A minibinder for an LprI domain protein from Polynucleobacter

The starting design was a helical minibinder of 94 residues, modelled with three of its helices against a lysozyme inhibitor LprI N-terminal domain-containing protein from Polynucleobacter. All structures and effects on binding described here were computed, and none was measured in the laboratory.

The target sequence, possibly one domain of the protein: MFLIMISATALSSQTVLEQIKGGAESAQQQCFMKIHFDTIQYQDCIDELAERQMNSSPQKLGTYYFAYVGAMDAVRTGMYGSYNTAWYFLQRFRKIQRTLGIDDRSLCTTVPGNCDIRLSQIEQMRKMPQPAPIDTDGGTPKEKQTH

The starting binder sequence: MEEAKKRLEEVAAESDPKDFEAQWLKVVEIVAGYLEEPGGNAEKATRKLDKLINASDPKQKKIIKAILGFFEEFQKEKAPRLARVLGKARKKLE

Backbone model:
């Protein structure tokens, strides 16, 4: 009900691109600060927001694309030690992007930044082998002891 | 570091999200550019920060100041020359 009401009333008169921007803004407003402090809290915040959005919607695409941009910037500035979180979000926005048929340059305009740089980074990410998840949760040896 | 984090969160909460994001991304590109260049380049980073500050209005300056304070503290141990460049820029916004 909540997702249907939001979609029906807020977005029925907007272009797809405006809906993508709205999803990115929601991620900004609700989750952005957590990207600096805890990868698990950031992922959980983004996934919880995305669950309230319709599957394969422009809003969900915008949410996951913004999440990718933030996680990638956290790696580049040394706040994250691996690309695991950026890769997690990359896979999700790419799936929705393909389903909706949204081209890369249109998607890139929904979040501030240099599109040539952003698209080059996405291509570089796709070529890298994905390392095993060893962030705060999955790599802790004592967590294995409890199971 | 906790004071800089808290100040950043306060400024983000009171700011237009688009304005905060725009300033964040501009500072990230300067910080990442310094870190990605072998040996760094303090003079280039300083010029880019000066251009950012000179182009900003008072509301944007408040946002930029908080972001610079955060990265100054975060980079202090790993990139101390970058942290000093960020600190000098932050003080220009006093």
């Amino acid at each position: 009900m909540f997702l249907i009401m939001i979609s029906a009333t807020a977005l029925s008169s907007q272009t797809v691109l405006e809906q993508i921007k709205g999803g990115a803004e929601s991620a900004q407003q609700q989750c952005f600060m957590k990207i600096h402090f805890d990868t698990i809290q950031y992922q959980d915040c983004i996934d919880e927001l995305a669950e309230r959005q319709m599957n394969s919607s422009p809003q969900k695409l915008g949410t996951y694309y913004f999440a990718y941009v933030g996680a990638m910037d956290a790696v580049r500035t040394g706040m994250y030690g691996s690309y695991n979180t950026a890769w997690y979000f990359l896979q999700r926005f790419r799936k929705i992007q393909r389903t909706l048929g949204i081209d890369d340059r249109s998607l890139c305009t929904t979040v501030p930044g240099n599109c040539d740089i952003r698209l080059s980074q996405i291509e570089q990410m796709r070529k890298m082998p994905q390392p095993a998840p060893i962030d705060t949760d999955g790599g802790t040896p004592k967590e294995k002891q409890t199971h | 570091m906790e004071e800089a984090k808290k100040r950043l969160e306060e400024v983000a909460a009171e700011s237009d999200p688009k304005d905060f994001e725009a300033q964040w991304l501009k500072v990230v590109e300067i910080v990442a550019g310094y870190l990605e260049e072998p040996g760094g380049n303090a003079e280039k980073a300083t010029r880019k920060l000066d251009k950012l500050i000179n182009a900003s209005d008072p509301k944007q300056k408040k946002i930029i100041k908080a972001i610079l304070g955060f990265f100054e503290e975060f980079q202090k141990e790993k990139a101390p020359r970058l942290a000093r460049v960020l600190g000098k820029a932050r003080k220009k916004l006093e």

The binder's helix 2 ran along the length of the site. At its near end, P17, K18, F20 and E21 met a patch that included the target's E25, Q28, Q29 and F32. In the middle, binder W24 lay against the target's F32, H36 and M79. Farther on, binder V28, V31, A32 and L35 covered the area around the target's D73, R76 and T77, while binder E29 and E36 formed salt bridges with that arginine. Helix 1 rested on the target's M33 and F37, and helix 4 lay mainly over its T77, G78 and M79.

Each round tested one mutation in the template, meaning the best design up to that point. The starting design was the first template.

Round 1. With K to R at position 5, predicted binding came out about equal to the template's. The lysine, in helix 1, had rested against the target's F37, and the arginine did the same. Both side chains are long and positively charged, and either can lie across an aromatic ring, so they seemed interchangeable here. The template kept its lysine.

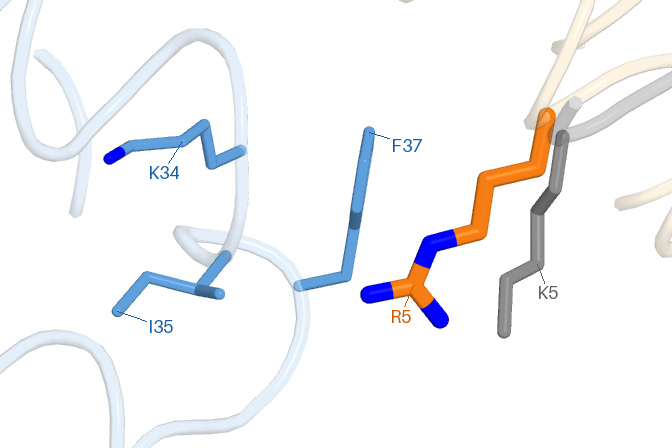
K to R at binder position 5 near the target's K34, I35 and F37, with the old side chain in gray, the new one in orange and target residues in blue. In every panel, a dashed line is a polar contact in that particular model; the text counts only contacts that most of the models share.

Round 2. E to Y at position 29 was likely a major setback. This helix 2 glutamate had paired with the target's R76, although it also sat close to the like charge of the target's D73. Tyrosine gave up both interactions and leaned on the target's I117 instead. The salt bridge was apparently worth more than the new nonpolar contact and the relief from repulsion together. The mutation was dropped.

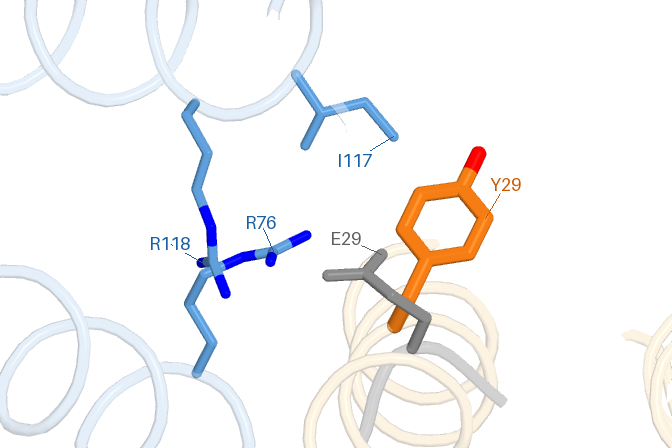
E to Y at binder position 29, with the target's R76, I117 and R118.

Round 3. With V to W at position 28 in place, the target was predicted to be engaged far less well than by the template. The valine, midway along helix 2, had fitted against the target's D73 and T77. The tryptophan variant could not be placed reliably on the target, so its contacts were unknown. A plausible reading is that the double ring needed more room than the two helices left between them. Valine stayed.

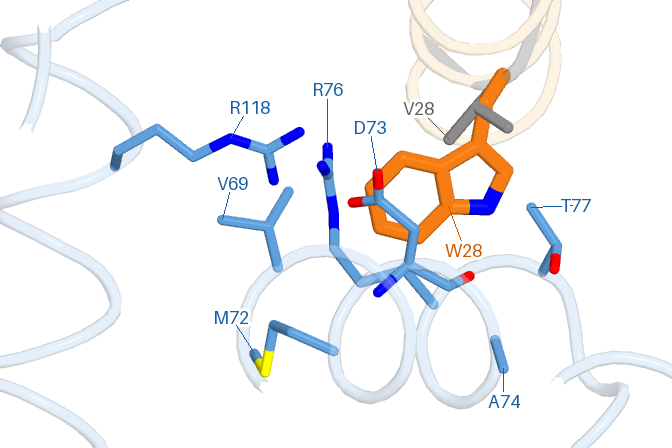
V to W at binder position 28, with the variant laid onto the template's pose near target residues including D73, R76 and T77.

Round 4. Changing W to E at position 24 rendered the binder much less sticky toward the target in the model. The tryptophan in helix 2 had spanned the target's F32, H36 and M79, whose rings and thioether suit a broad aromatic partner. No dependable binding arrangement emerged with glutamate. Losing that broad surface probably did the damage, and a charge in such nonpolar surroundings may have added to it. The template was unchanged.

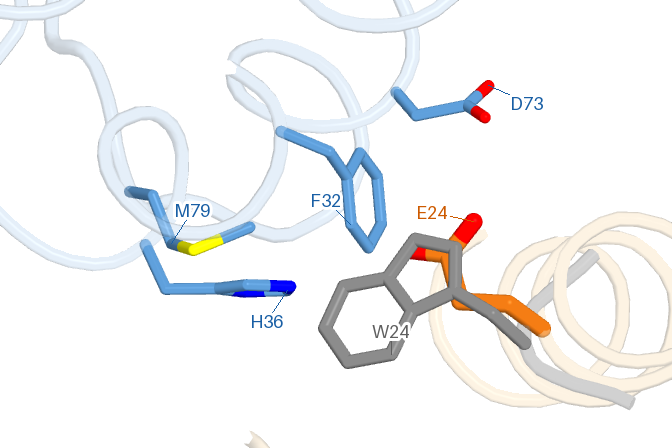
W to E at binder position 24, with the target's F32, H36, D73 and M79.

Round 5. With V to Y at position 28, computed binding came out far weaker than for the template. As with tryptophan, the model did not settle on a placement, leaving nothing to compare with valine's contacts to the target's D73 and T77. Tyrosine's hydroxyl can in principle hydrogen bond to either residue, but only if the ring fits. The two aromatic substitutions together suggested a tight space, and valine was again retained.

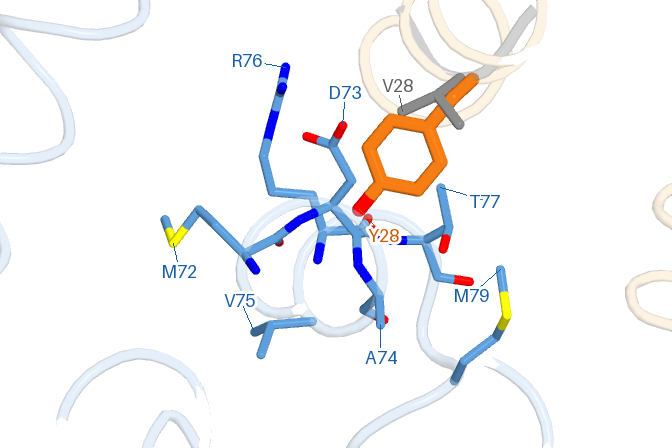
Tyrosine in place of V at binder position 28, overlaid on the template's pose beside target residues including D73, T77 and M79.

Round 6. F to K at position 20 was, by prediction, a large step backward. Near the start of helix 2, the phenylalanine had sat ring against ring with the target's F32. Lysine only grazed the target's Q28. A flexible, charged side chain tends to favor water, and it probably left this nonpolar patch poorly covered. It was not adopted.

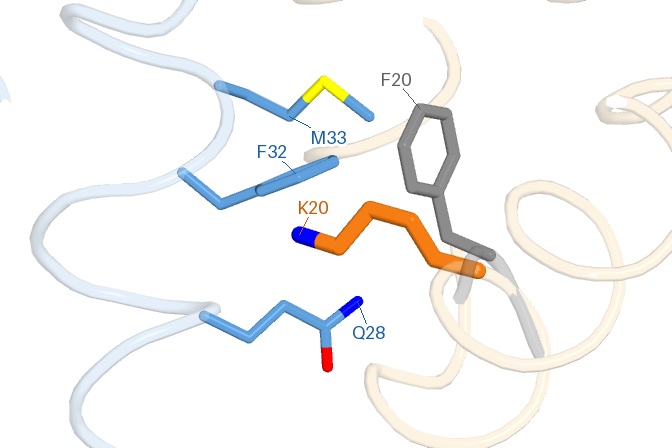
F to K at binder position 20, with the target's Q28, F32 and M33.

Round 7. With A to W at position 32, the modelled binder engaged the target far worse than the template did. The alanine's methyl group, on helix 2, had pressed against the target's R76. Tryptophan often stacks well on arginine, yet this variant had no trustworthy docked structure. The backbone probably passed too close to the target to admit so large a ring. Alanine remained.

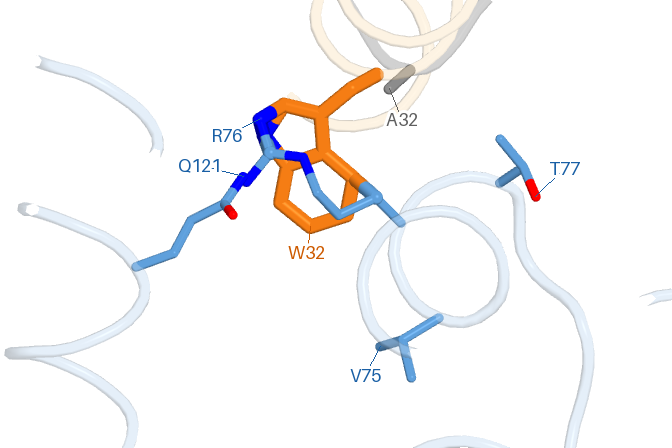
A to W at binder position 32, with the target's V75, R76, T77 and Q121.

Round 8. F to L at position 74 made the binder stickier toward the target, according to the prediction. The phenylalanine in helix 4 had touched the target's G78 and M79, whereas leucine touched only M79. Elsewhere, binder F20 lost its contact with the target's F32. These losses did not explain the gain, though a smaller side chain that was still hydrophobic may have sat more comfortably against the target's loop. The L74 design became the template.

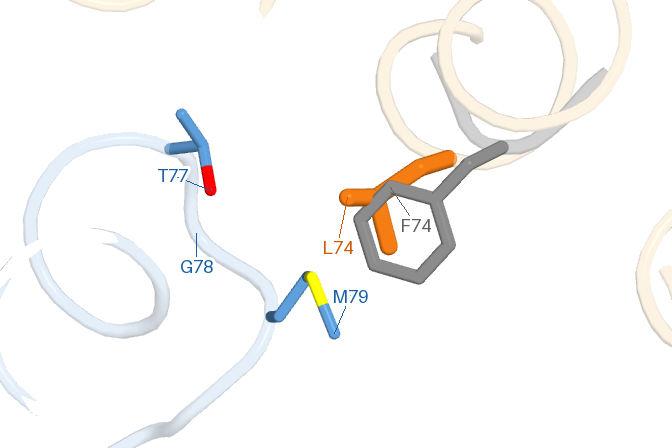
F to L at binder position 74, with the target's T77, G78 and M79.

Round 9. With L to N at position 74, binding was predicted to be much weaker than for the new template. Leucine had nestled against the target's M79, but asparagine merely brushed that residue and T77. Binder F20 regained the target's F32, while binder F70 lost the target's F37. Since asparagine is close to leucine in size but polar, the comparison suggested that the position needed nonpolar character as well as a suitable size. Leucine was kept.

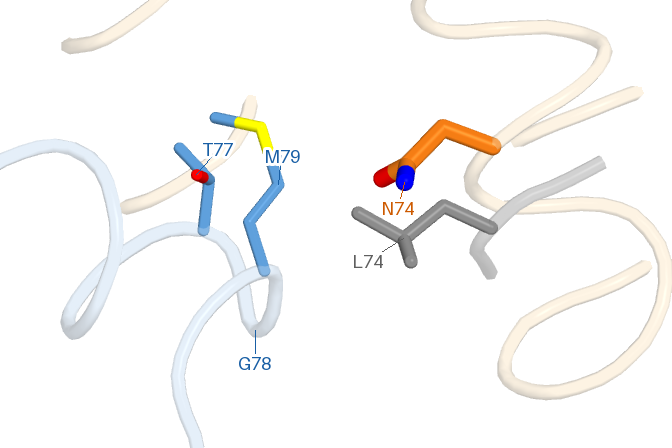
L to N at binder position 74, with the target's T77, G78 and M79.

Round 10. A to G at position 32 was likely a severe setback. Without alanine's methyl group against the target's R76, the residue made only glancing contact with the target's R76 and T77. Binder E29 was no longer close to the target's D73, but any relief from repulsion did not compensate. Glycine also tends to destabilize helices, which may have contributed. Alanine stayed, apparently well sized for a spot where tryptophan offered too much and glycine too little.

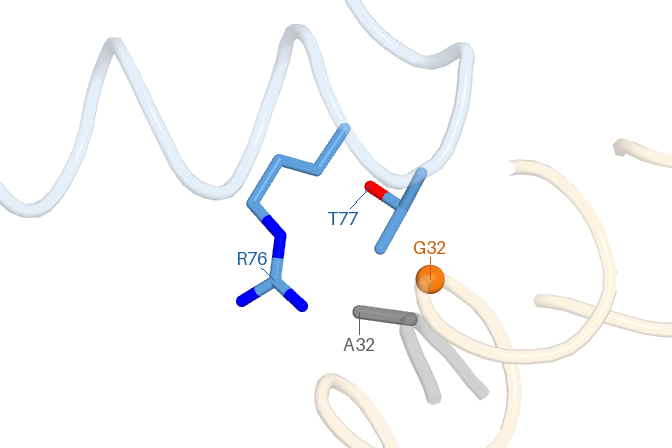
A to G at binder position 32, with the target's R76 and T77.

Round 11. With W to S at position 24 in place, predicted engagement of the target fell far below the template's. Serine is much too short to cover the target's F32, H36 and M79 as tryptophan had, and the variant's position on the target was uncertain. Because a neutral replacement fared very poorly too, glutamate's charge was unlikely to be the whole story in round 4. The shared loss was the large aromatic surface, which the template retained.

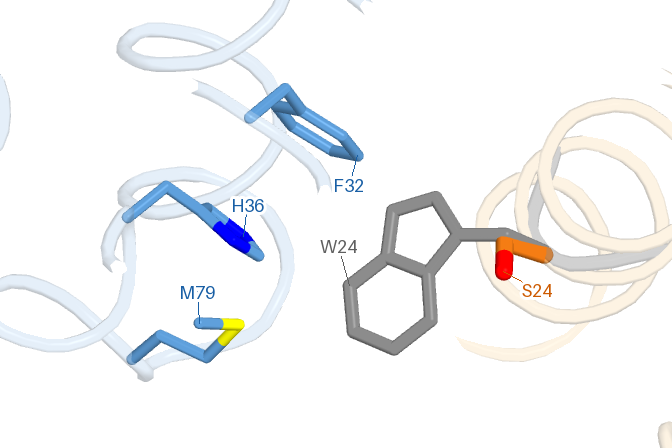
W to S at binder position 24, with the variant superimposed on the template's pose near the target's F32, H36 and M79.

Round 12. Changing L to K at position 35 left the binder far less sticky toward the target in the calculation. Toward the far end of helix 2, leucine had been one of several nonpolar binder residues around the target's T77. Lysine held no consistent contact with the target. Its charge, of the same sign as the target's nearby R76, may have been unwelcome, and the leucine's packing was gone as well. The mutation was discarded.

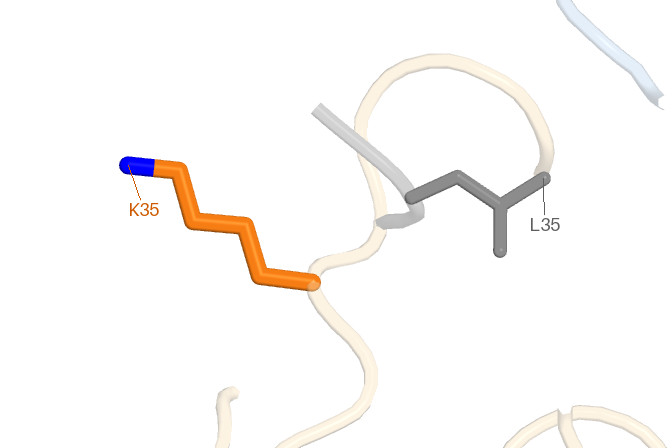
L to K at binder position 35, with the old binder laid onto the new pose and no target residue close enough to be drawn.

Round 13. With E to R at position 29, modelled binding came out much weaker than for the template. On paper, arginine could have paired with the target's D73, but it also replaced the salt bridge to the target's R76 with a likely repulsion. The model found no convincing placement for the variant. Together with the tyrosine result, this suggested that the pairing with R76 was what mattered most here. Glutamate stayed.

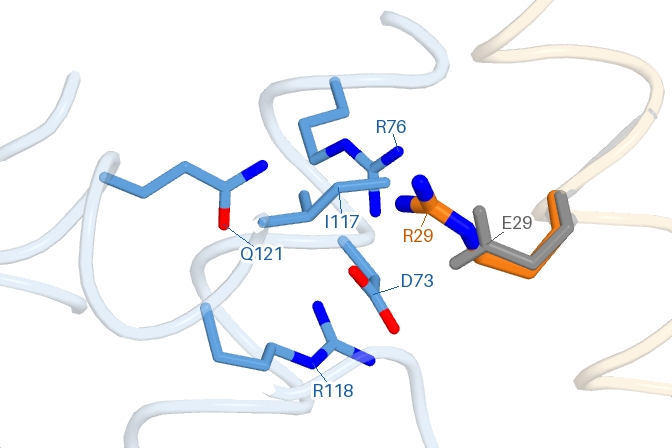
E to R at binder position 29, with the variant laid onto the template's pose near target residues including D73, R76 and R118.

Round 14. L to F at position 8 was predicted to be a substantial setback. In the current template, this helix 1 leucine lay against the target's F37, whereas phenylalanine met the target's H36 instead. Binder F70 also lost the target's F37, while binder F20 recovered the target's F32. The larger, stiffer ring may have disturbed how helices 1 and 4 sat together on this edge of the site. Leucine was retained.

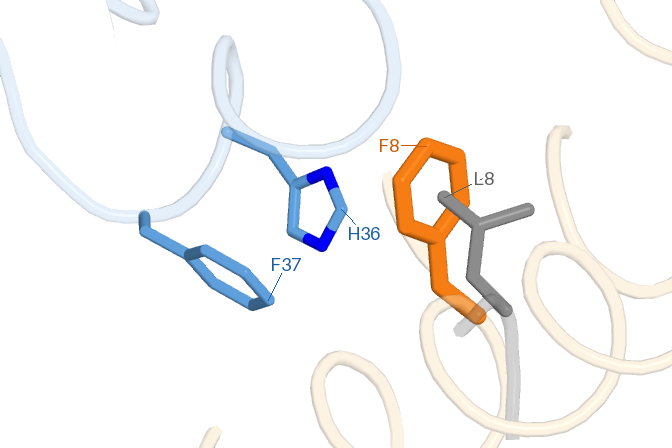
L to F at binder position 8, with the target's H36 and F37.

Round 15. With E to Y at position 21 in place, the target was predicted to be engaged better than by the template. The glutamate, early in helix 2, had by this stage been touching only the target's Q28. Tyrosine kept that contact and also reached the target's F32, F66 and P112. Aromatic rings pack well against phenylalanine and proline, so this largely nonpolar patch probably suited tyrosine better than a carboxylate. Elsewhere, binder F20 returned to the target's F32, binder E9 gained the target's H36, and binder F70 moved from the target's F37 to H36. The design carrying Y21 and L74 became the template.

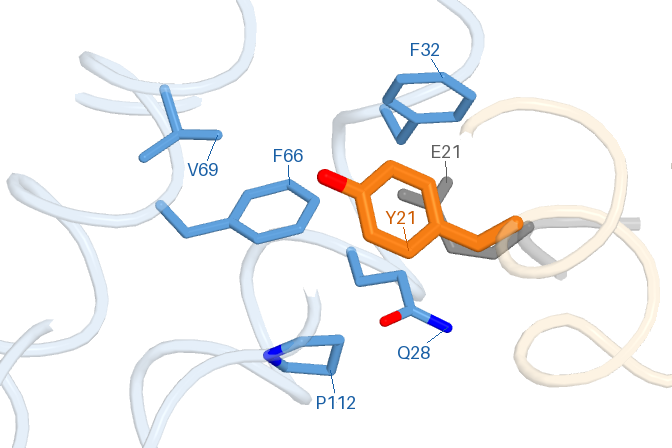
E to Y at binder position 21, with the target's Q28, F32, F66, V69 and P112.

Round 16. L to Y at position 8 rendered the binder less sticky toward the target in the model. Leucine now lay against the target's M33 and H36, and tyrosine touched the same pair, while binder W24 picked up the target's D73. The contacts offered no clear reason for the decline. As with phenylalanine, an aromatic ring may simply have fitted less well than leucine's branched side chain. The mutation was not kept.

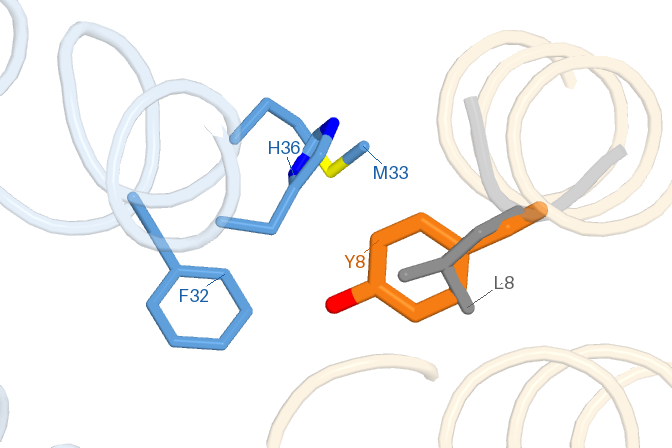
L to Y at binder position 8, with the target's F32, M33 and H36.

The best design overall was the one from round 15, carrying F to L at position 74 and E to Y at position 21. It was predicted to bind far better than the starting design, and its interface was modelled with confidence.

The final binder sequence: MEEAKKRLEEVAAESDPKDFYAQWLKVVEIVAGYLEEPGGNAEKATRKLDKLINASDPKQKKIIKAILGFFEELQKEKAPRLARVLGKARKKLE

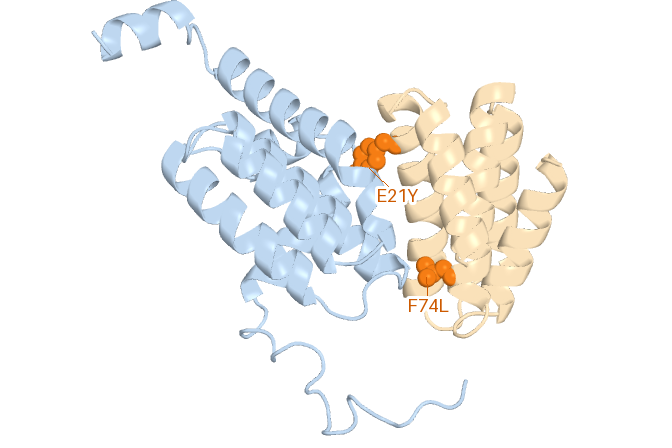
The whole final complex, with the target in pale blue, the binder in pale orange and the side chains that differ from the start as orange spheres.

For this target, the predictions favored an interface carried mainly by the binder's helix 2. Its first half called for aromatic side chains around the target's F32: phenylalanine at position 20, tyrosine at 21 reaching the target's F66 and P112, and tryptophan at 24 extending to the target's M79. Its second half called for a close aliphatic fit along the target's D73, R76 and T77, with valine at 28, alanine at 32 and leucine at 35, plus glutamate at 29 to pair with R76. On the flanking helices, leucine was preferred both at position 74, against the target's M79, and at position 8, against its M33 and H36. Position 5 accepted lysine or arginine. Other contacts, including those of binder K18, E36, F70 and F71, went untested.

The predictions argued against large rings at binder positions 8, 28 and 32, glycine at 32, and polar or charged replacements for the hydrophobic residues at 20, 24, 35 and 74. They also argued against giving up the negative charge at position 29, opposite the target's R76.